# A helical minibinder against a phage major tail protein

The binder covered a patch of strands and loops on a TP901-1 family phage major tail protein from Thermoactinomycetaceae. An exposed phenylalanine and a glycine-rich stretch lay within this surface, with acidic side chains around them. No experiments were done: every structure was predicted, and every effect was judged from the computed interface.

Target sequence: MASNKVAGVDILLYVNTGDSDTPNFVTLGGQGDATLNRGAEEVDVSAKTDGNGYGDFLPGRKSWSVECEGFIVDGDAAYEQLETKYEARESVQIELRMPSGKIYEGEVVITEFPMEFPQDDGATFSLTLQGRGPLTTTPAA

Starting binder, 86 residues: SVRADFKLGMKLLIEAVKLIMNAEKEGTPEKAIRKLEKYKIMLKENLKRIEKKAGKKDAKRVKRMRRYVRIAVLMIEEKKRELRNQ

Here is the predicted structure of the unmutated complex.
Amino acid sequence: MASNKVAGVDILLYVNTGDSDTPNFVTLGGQGDATLNRGAEEVDVSAKTDGNGYGDFLPGRKSWSVECEGFIVDGDAAYEQLETKYEARESVQIELRMPSGKIYEGEVVITEFPMEFPQDDGATFSLTLQGRGPLTTTPAA
Amino acid sequence: SVRADFKLGMKLLIEAVKLIMNAEKEGTPEKAIRKLEKYKIMLKENLKRIEKKAGKKDAKRVKRMRRYVRIAVLMIEEKKRELRNQ
Repeated sequence: MASNKVAGVDILLYVNTGDSDTPNFVTLGGQGDATLNRGAEEVDVSAKTDGNGYGDFLPGRKSWSVECEGFIVDGDAAYEQLETKYEARESVQIELRMPSGKIYEGEVVITEFPMEFPQDDGATFSLTLQGRGPLTTTPAA
Repeated sequence: SVRADFKLGMKLLIEAVKLIMNAEKEGTPEKAIRKLEKYKIMLKENLKRIEKKAGKKDAKRVKRMRRYVRIAVLMIEEKKRELRNQ
């Protein structure tokens, strides 16, 4: 599977704390780096070719995921929404917003949500978000 | 000490995030903007102290703090833009 990674500190994660009909995207206040992973499967059609014995491939299904880490801030509505959806085993709508104004939007399932409570640092978390359906892109205004 | 600077850095980060979440409660947009700018400066100055004092054993903590400060500064700048457009 081929993948493209978009990484860096310039991407901000937003979480829908509202309904699907009346969304309310709120930034995750204590976030650090986020990584957007995008990939595509290859469909091997080599059995349809004859001759030279070279492989032949068509594009297959696309997938995407997000990895994010950060620190926990008490009262963070986006964080609380993520905890609620994780415990309920429900998907949640998110956005990844670039400083340019470009927005990546899609639905995710939270597959990993560990927390750490180090004595000398604030409480921290990690997130692994598996894309569910399309990742749509809104260009910068 | 560098340990104290890490602790202050996390405190400042948490306070900055809480200010971002509650910026509209600061009386005027101009007052909120001034407070946000103050946190940006304090975060950057604290990070400089950490980077000066940290040794190899602190490399992971420094990288993490650098990431947190960078994102917090981005969020501060975005919030300041929102407040100016009110």

The binder's helix 1 rested mainly on target F71 and V73. Helix 3 crossed target G29, Q31 and G32, and its arginines paired with target D10, D33, E69 and D121. Each variant was built on the current lead, initially this design, and compared with it. All mutations were in the binder.

## I14Y/R67A

I14, on helix 1, lay against target F71 and V73, while R67, on helix 3, formed salt bridges with target D33 and E69. Predicted binding was essentially unchanged, and neither mutation was kept. The tyrosine covered the same hydrophobic pair, but the alanine only grazed D33. Those salt bridges may have mattered little, though a second mutation could have masked their loss.

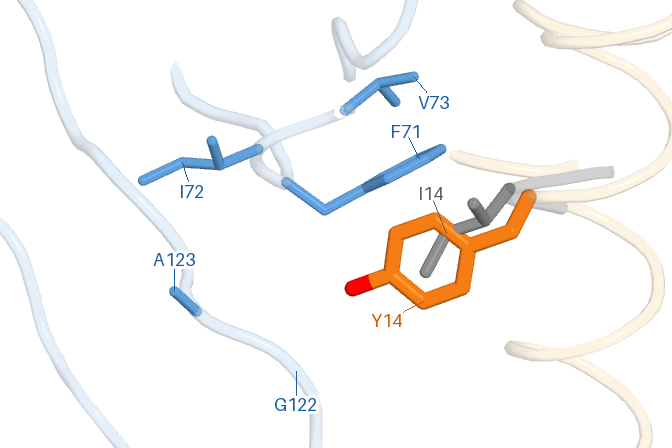
I14Y near target F71 and V73, with the old side chain gray, the new one orange and target residues blue. Only one of the repeated predictions is pictured each time, with dashes for its possible hydrogen bonds; a bond that most other predictions lack is treated as absent in the text.

## L13W

L13, on helix 1, packed against target F71. With tryptophan there, predicted binding was far weaker. The indole touched target G30 and F71, but binder I14 and V17 both lost F71, and I14 also lost V73. The larger ring probably propped the helix away from the surface.

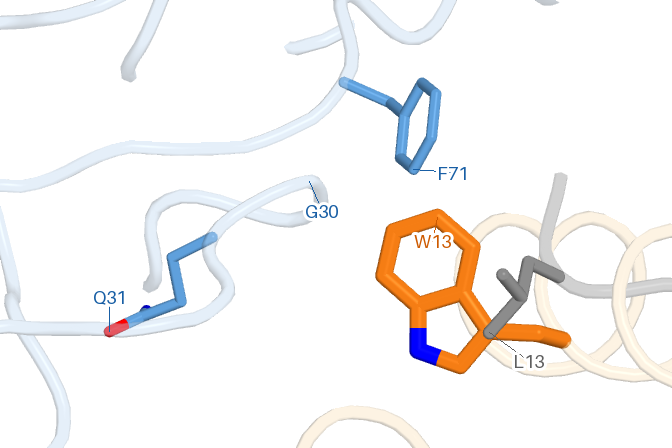
L13W beside target G30, Q31 and F71.

## R61Q

R61, on helix 3, made a salt bridge with target D121. The glutamine variant performed comparably in silico and was set aside. It hydrogen-bonded to the same aspartate, suggesting that a neutral polar partner sufficed.

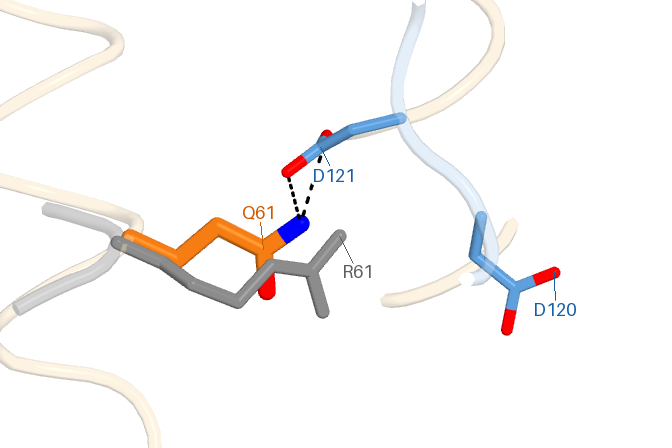
R61Q with target D120 and D121.

## I71K/A72V

On helix 3, I71 lay over target Q31 and G32, and A72 had no consistent target contact. Predicted binding was stronger, and the variant became the current lead. K71 extended to target V9 and D10 and hydrogen-bonded to the backbone of I11 and G32, while V72 reached target F71. Either the polar anchoring or the added hydrophobic contact could have helped; this variant could not separate them.

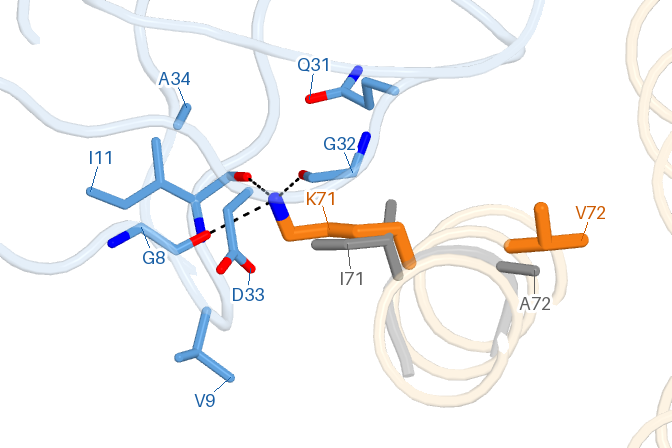
I71K/A72V with target V9, I11, Q31 and G32.

## V17L/R61N

V17, on helix 1, sat against target G29, F71 and V73. R61 paired with target D121 and bonded to the backbone of D120. The variant underperformed badly in silico, with no reliable binding mode to inspect. Since position 61 had tolerated glutamine, crowding by leucine at 17 seemed the likelier cause, but the shorter asparagine could not be ruled out.

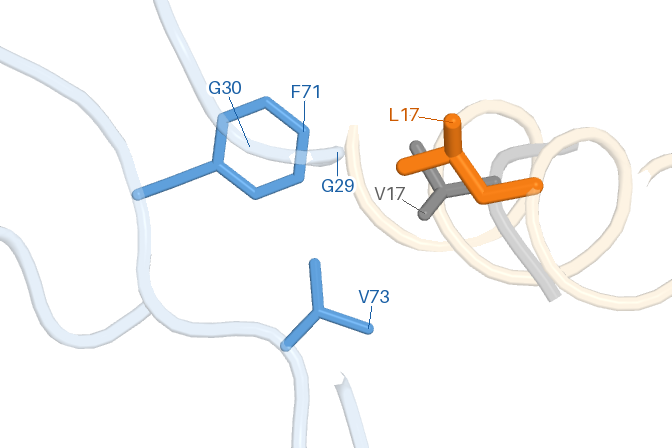
V17L with target G29, G30, F71 and V73.

## I20R

I20, on helix 1, made no lasting contact with the target. Arginine gave stronger predicted binding and was carried forward. It only brushed target Y14 and T27, and binder M75 lost its contact with T27, so the contacts did not explain the gain.

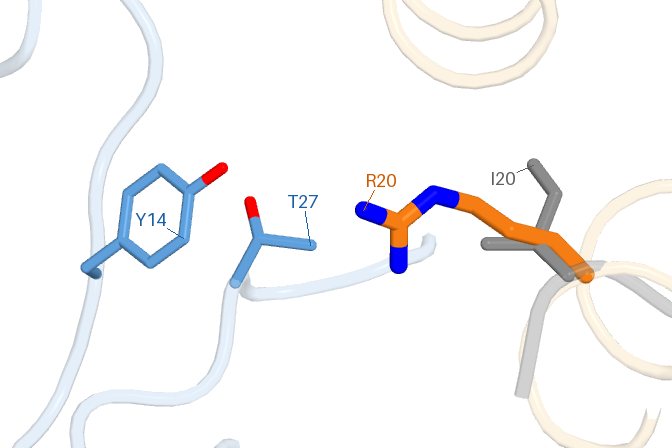
I20R near target Y14 and T27.

## M75Q

M75, on helix 3, packed against target L12 and G29. The glutamine variant outperformed the current lead in silico and replaced it. Q75 preserved both contacts, reached target T27 and hydrogen-bonded to the backbone of G29. Glycine leaves its main chain accessible, which probably suited an amide better than a thioether.

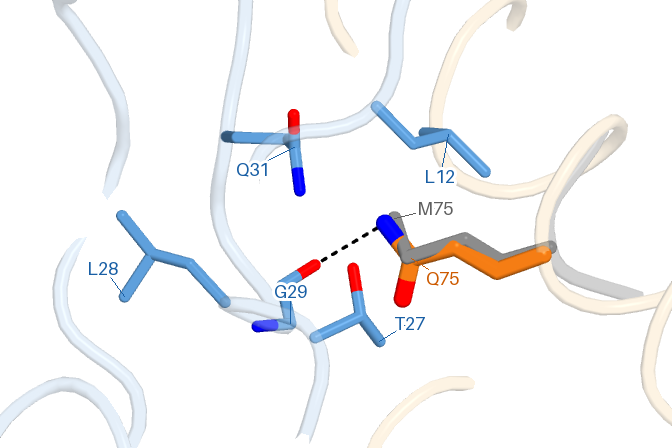
M75Q among target L12, T27, L28 and G29.

## R67Y

R67 still formed its salt bridges with target D33 and E69. Tyrosine left predicted binding about level and was not adopted. The ring lay on target G32 and D33, and binder Y68 lost its hydrogen bond to E69. Together with the earlier alanine variant, this suggested that the charge at 67 was dispensable.

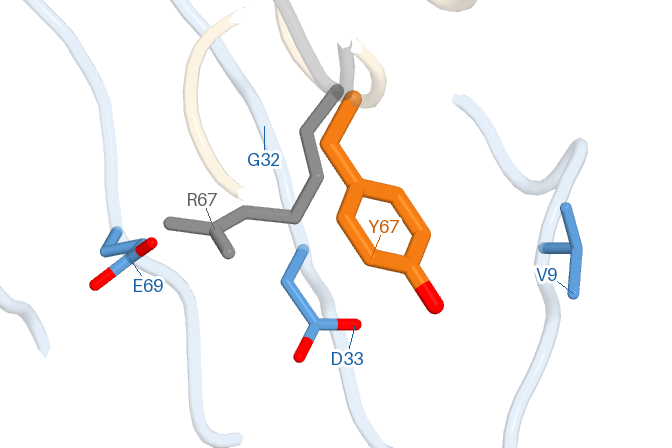
R67Y with target G32, D33 and E69.

## K71I

K71 touched target V9, D10, Q31 and G32 and bonded to the backbone of I11 and G32. Restoring isoleucine, with V72 still present, weakened predicted binding. I71 packed against target L12, Q31 and G32 but could make no side-chain hydrogen bonds. The reversion showed that lysine contributed in its own right, probably through those backbone bonds.

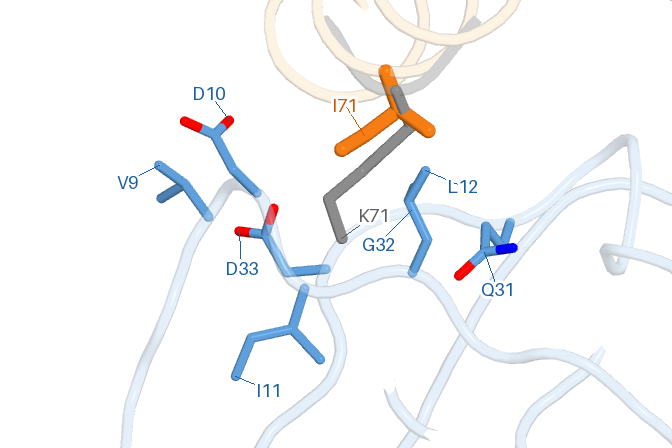
K71I with target I11, L12, Q31 and G32.

## L74D

L74, on helix 3, rested on target D10 and L12. The aspartate variant underperformed by a wide margin in silico. It gave up the leucine's packing and put a carboxylate close to D10, so charge repulsion likely compounded the loss of nonpolar contact.

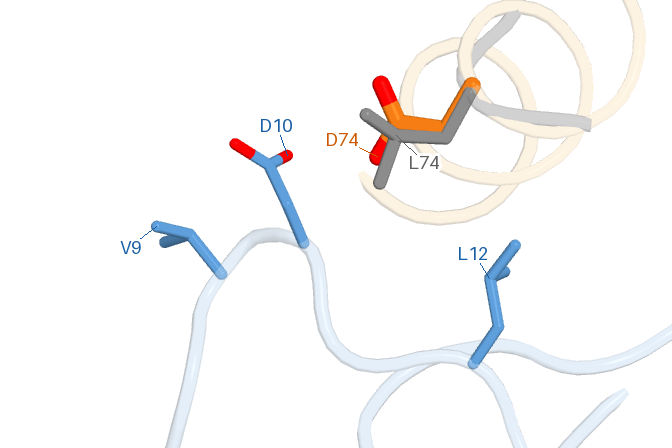
L74D beside target V9, D10 and L12.

## R61K

R61 held its salt bridge with target D121. Lysine made no appreciable difference to predicted binding, and arginine stayed. K61 scarcely reached the aspartate, another sign that this ion pair contributed little.

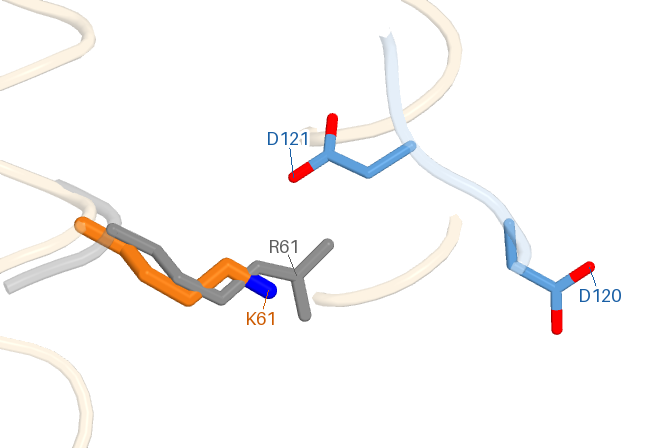
R61K near target D120 and D121.

## I14T/E78R

I14 packed against target F71 and V73, and E78, on helix 3, hydrogen-bonded to target Y14. The variant roughly matched the current lead in silico and was not retained. The threonine made only glancing contact with F71 and V73, while R78 lay on target L12 and bonded to the backbone of M98. Both positions may have been permissive, or a gain may have offset a loss.

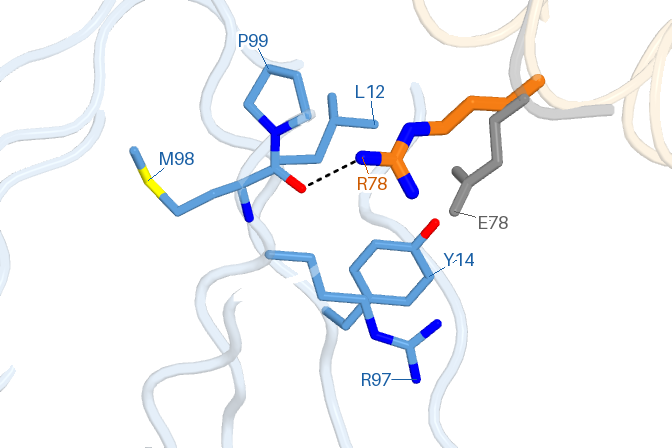
E78R with target L12, Y14 and M98.

## L13R

L13 remained against target F71. Predicted binding was much weaker with arginine, and the binder could not be placed with confidence. Burying a long, charged side chain beside the phenyl ring was presumably unfavorable.

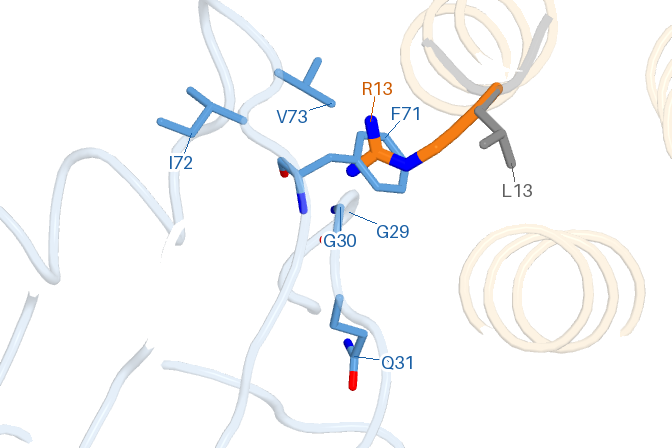
L13R laid onto the earlier design's pose, near target G30, Q31 and F71.

## K71N

K71 was bonded to the backbone of target I11 and G32. With asparagine, predicted binding stayed about the same, and lysine was kept. N71 touched target L12 and hydrogen-bonded to the backbone of Q31 and G32. Since isoleucine had done worse, the useful property appeared to be hydrogen bonding to the main chain rather than positive charge.

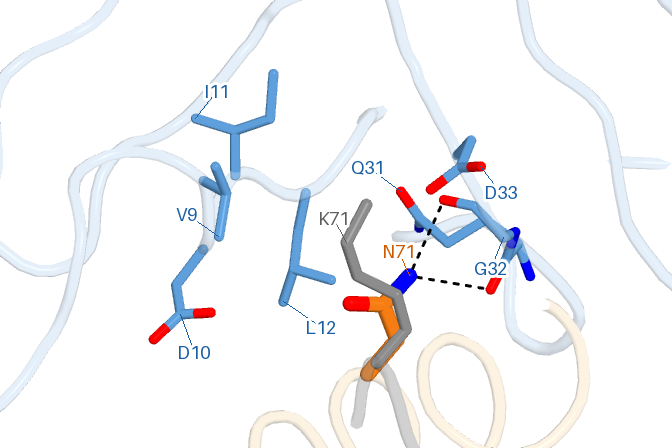
K71N with target L12, Q31 and G32.

## V17N/Q75M

V17 contacted target G29, F71 and V73, while Q75 touched target L12, T27 and G29 and bonded to the G29 backbone. The variant underperformed in silico. N17 gained a backbone bond to G29 but lost F71, as did binder V72. M75 kept the packing without the hydrogen bond. Methionine had already fared worse than glutamine, so the reversion probably contributed, and the asparagine's share remained unknown.

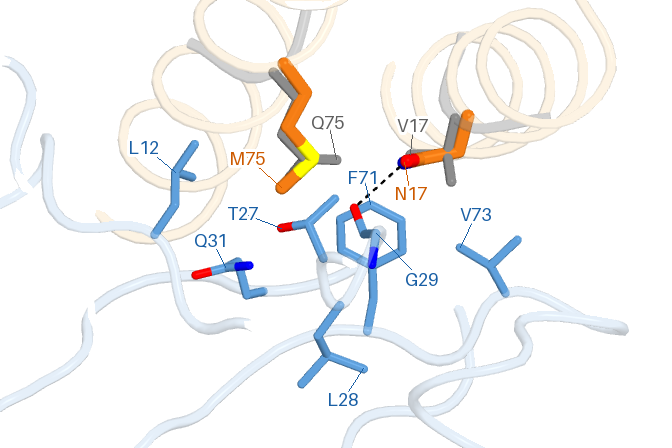
V17N/Q75M with target L12, T27, G29, F71 and V73.

## L13F

L13 was again the leucine against target F71. Phenylalanine weakened predicted binding sharply. Like tryptophan, it touched target G30 and F71 while binder I14 and V17 lost F71, and binder Y68 also lost its bond to the G70 backbone. The site seemed too tight for an aromatic ring.

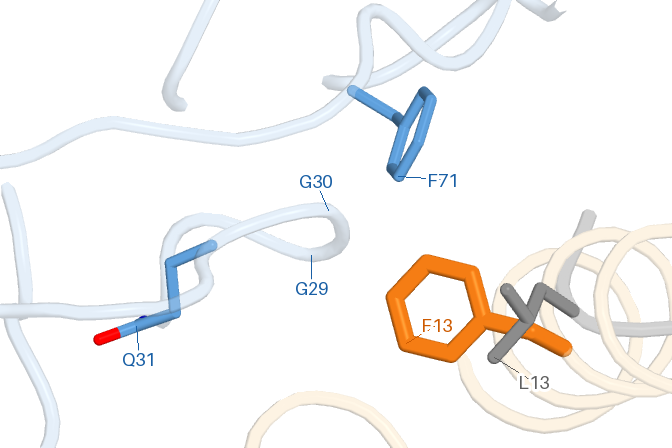
L13F beside target G29, G30, Q31 and F71.

## The final design

The best design carried I20R/I71K/A72V/M75Q. It far outperformed the starting binder in silico, with a confidently predicted interface.

Final sequence: SVRADFKLGMKLLIEAVKLRMNAEKEGTPEKAIRKLEKYKIMLKENLKRIEKKAGKKDAKRVKRMRRYVRKVVLQIEEKKRELRNQ

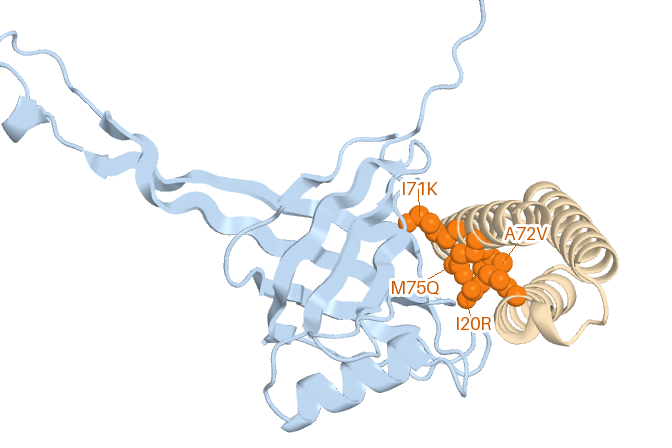
The final complex, with the target pale blue, the binder pale orange and side chains that differ from the start as orange spheres.

## What this target wants from a binder

The predictions favored a close hydrophobic fit around target F71 and V73, supplied by binder M10, L13, I14, V17, Y68 and V72. Leucine was strongly preferred at 13, where aromatic rings and arginine were all costly. Valine looked safest at 17, although it was only ever changed alongside another residue. Position 14 appeared more forgiving, while M10 and Y68 were never varied and V72 was never tested alone.

Along the target's glycine-rich stretch, the predictions favored polar side chains that could bond to the backbone: lysine or asparagine at binder position 71 and glutamine at 75. Arginine at 20 also helped, for unclear reasons, whereas the salt bridges from 61 and 67 seemed individually expendable. Position 74 favored leucine against target D10 and L12. The changes to avoid, by these predictions, were extra bulk or charge at 13, a return to nonpolar residues at 71 or 75, and an acidic side chain facing target D10.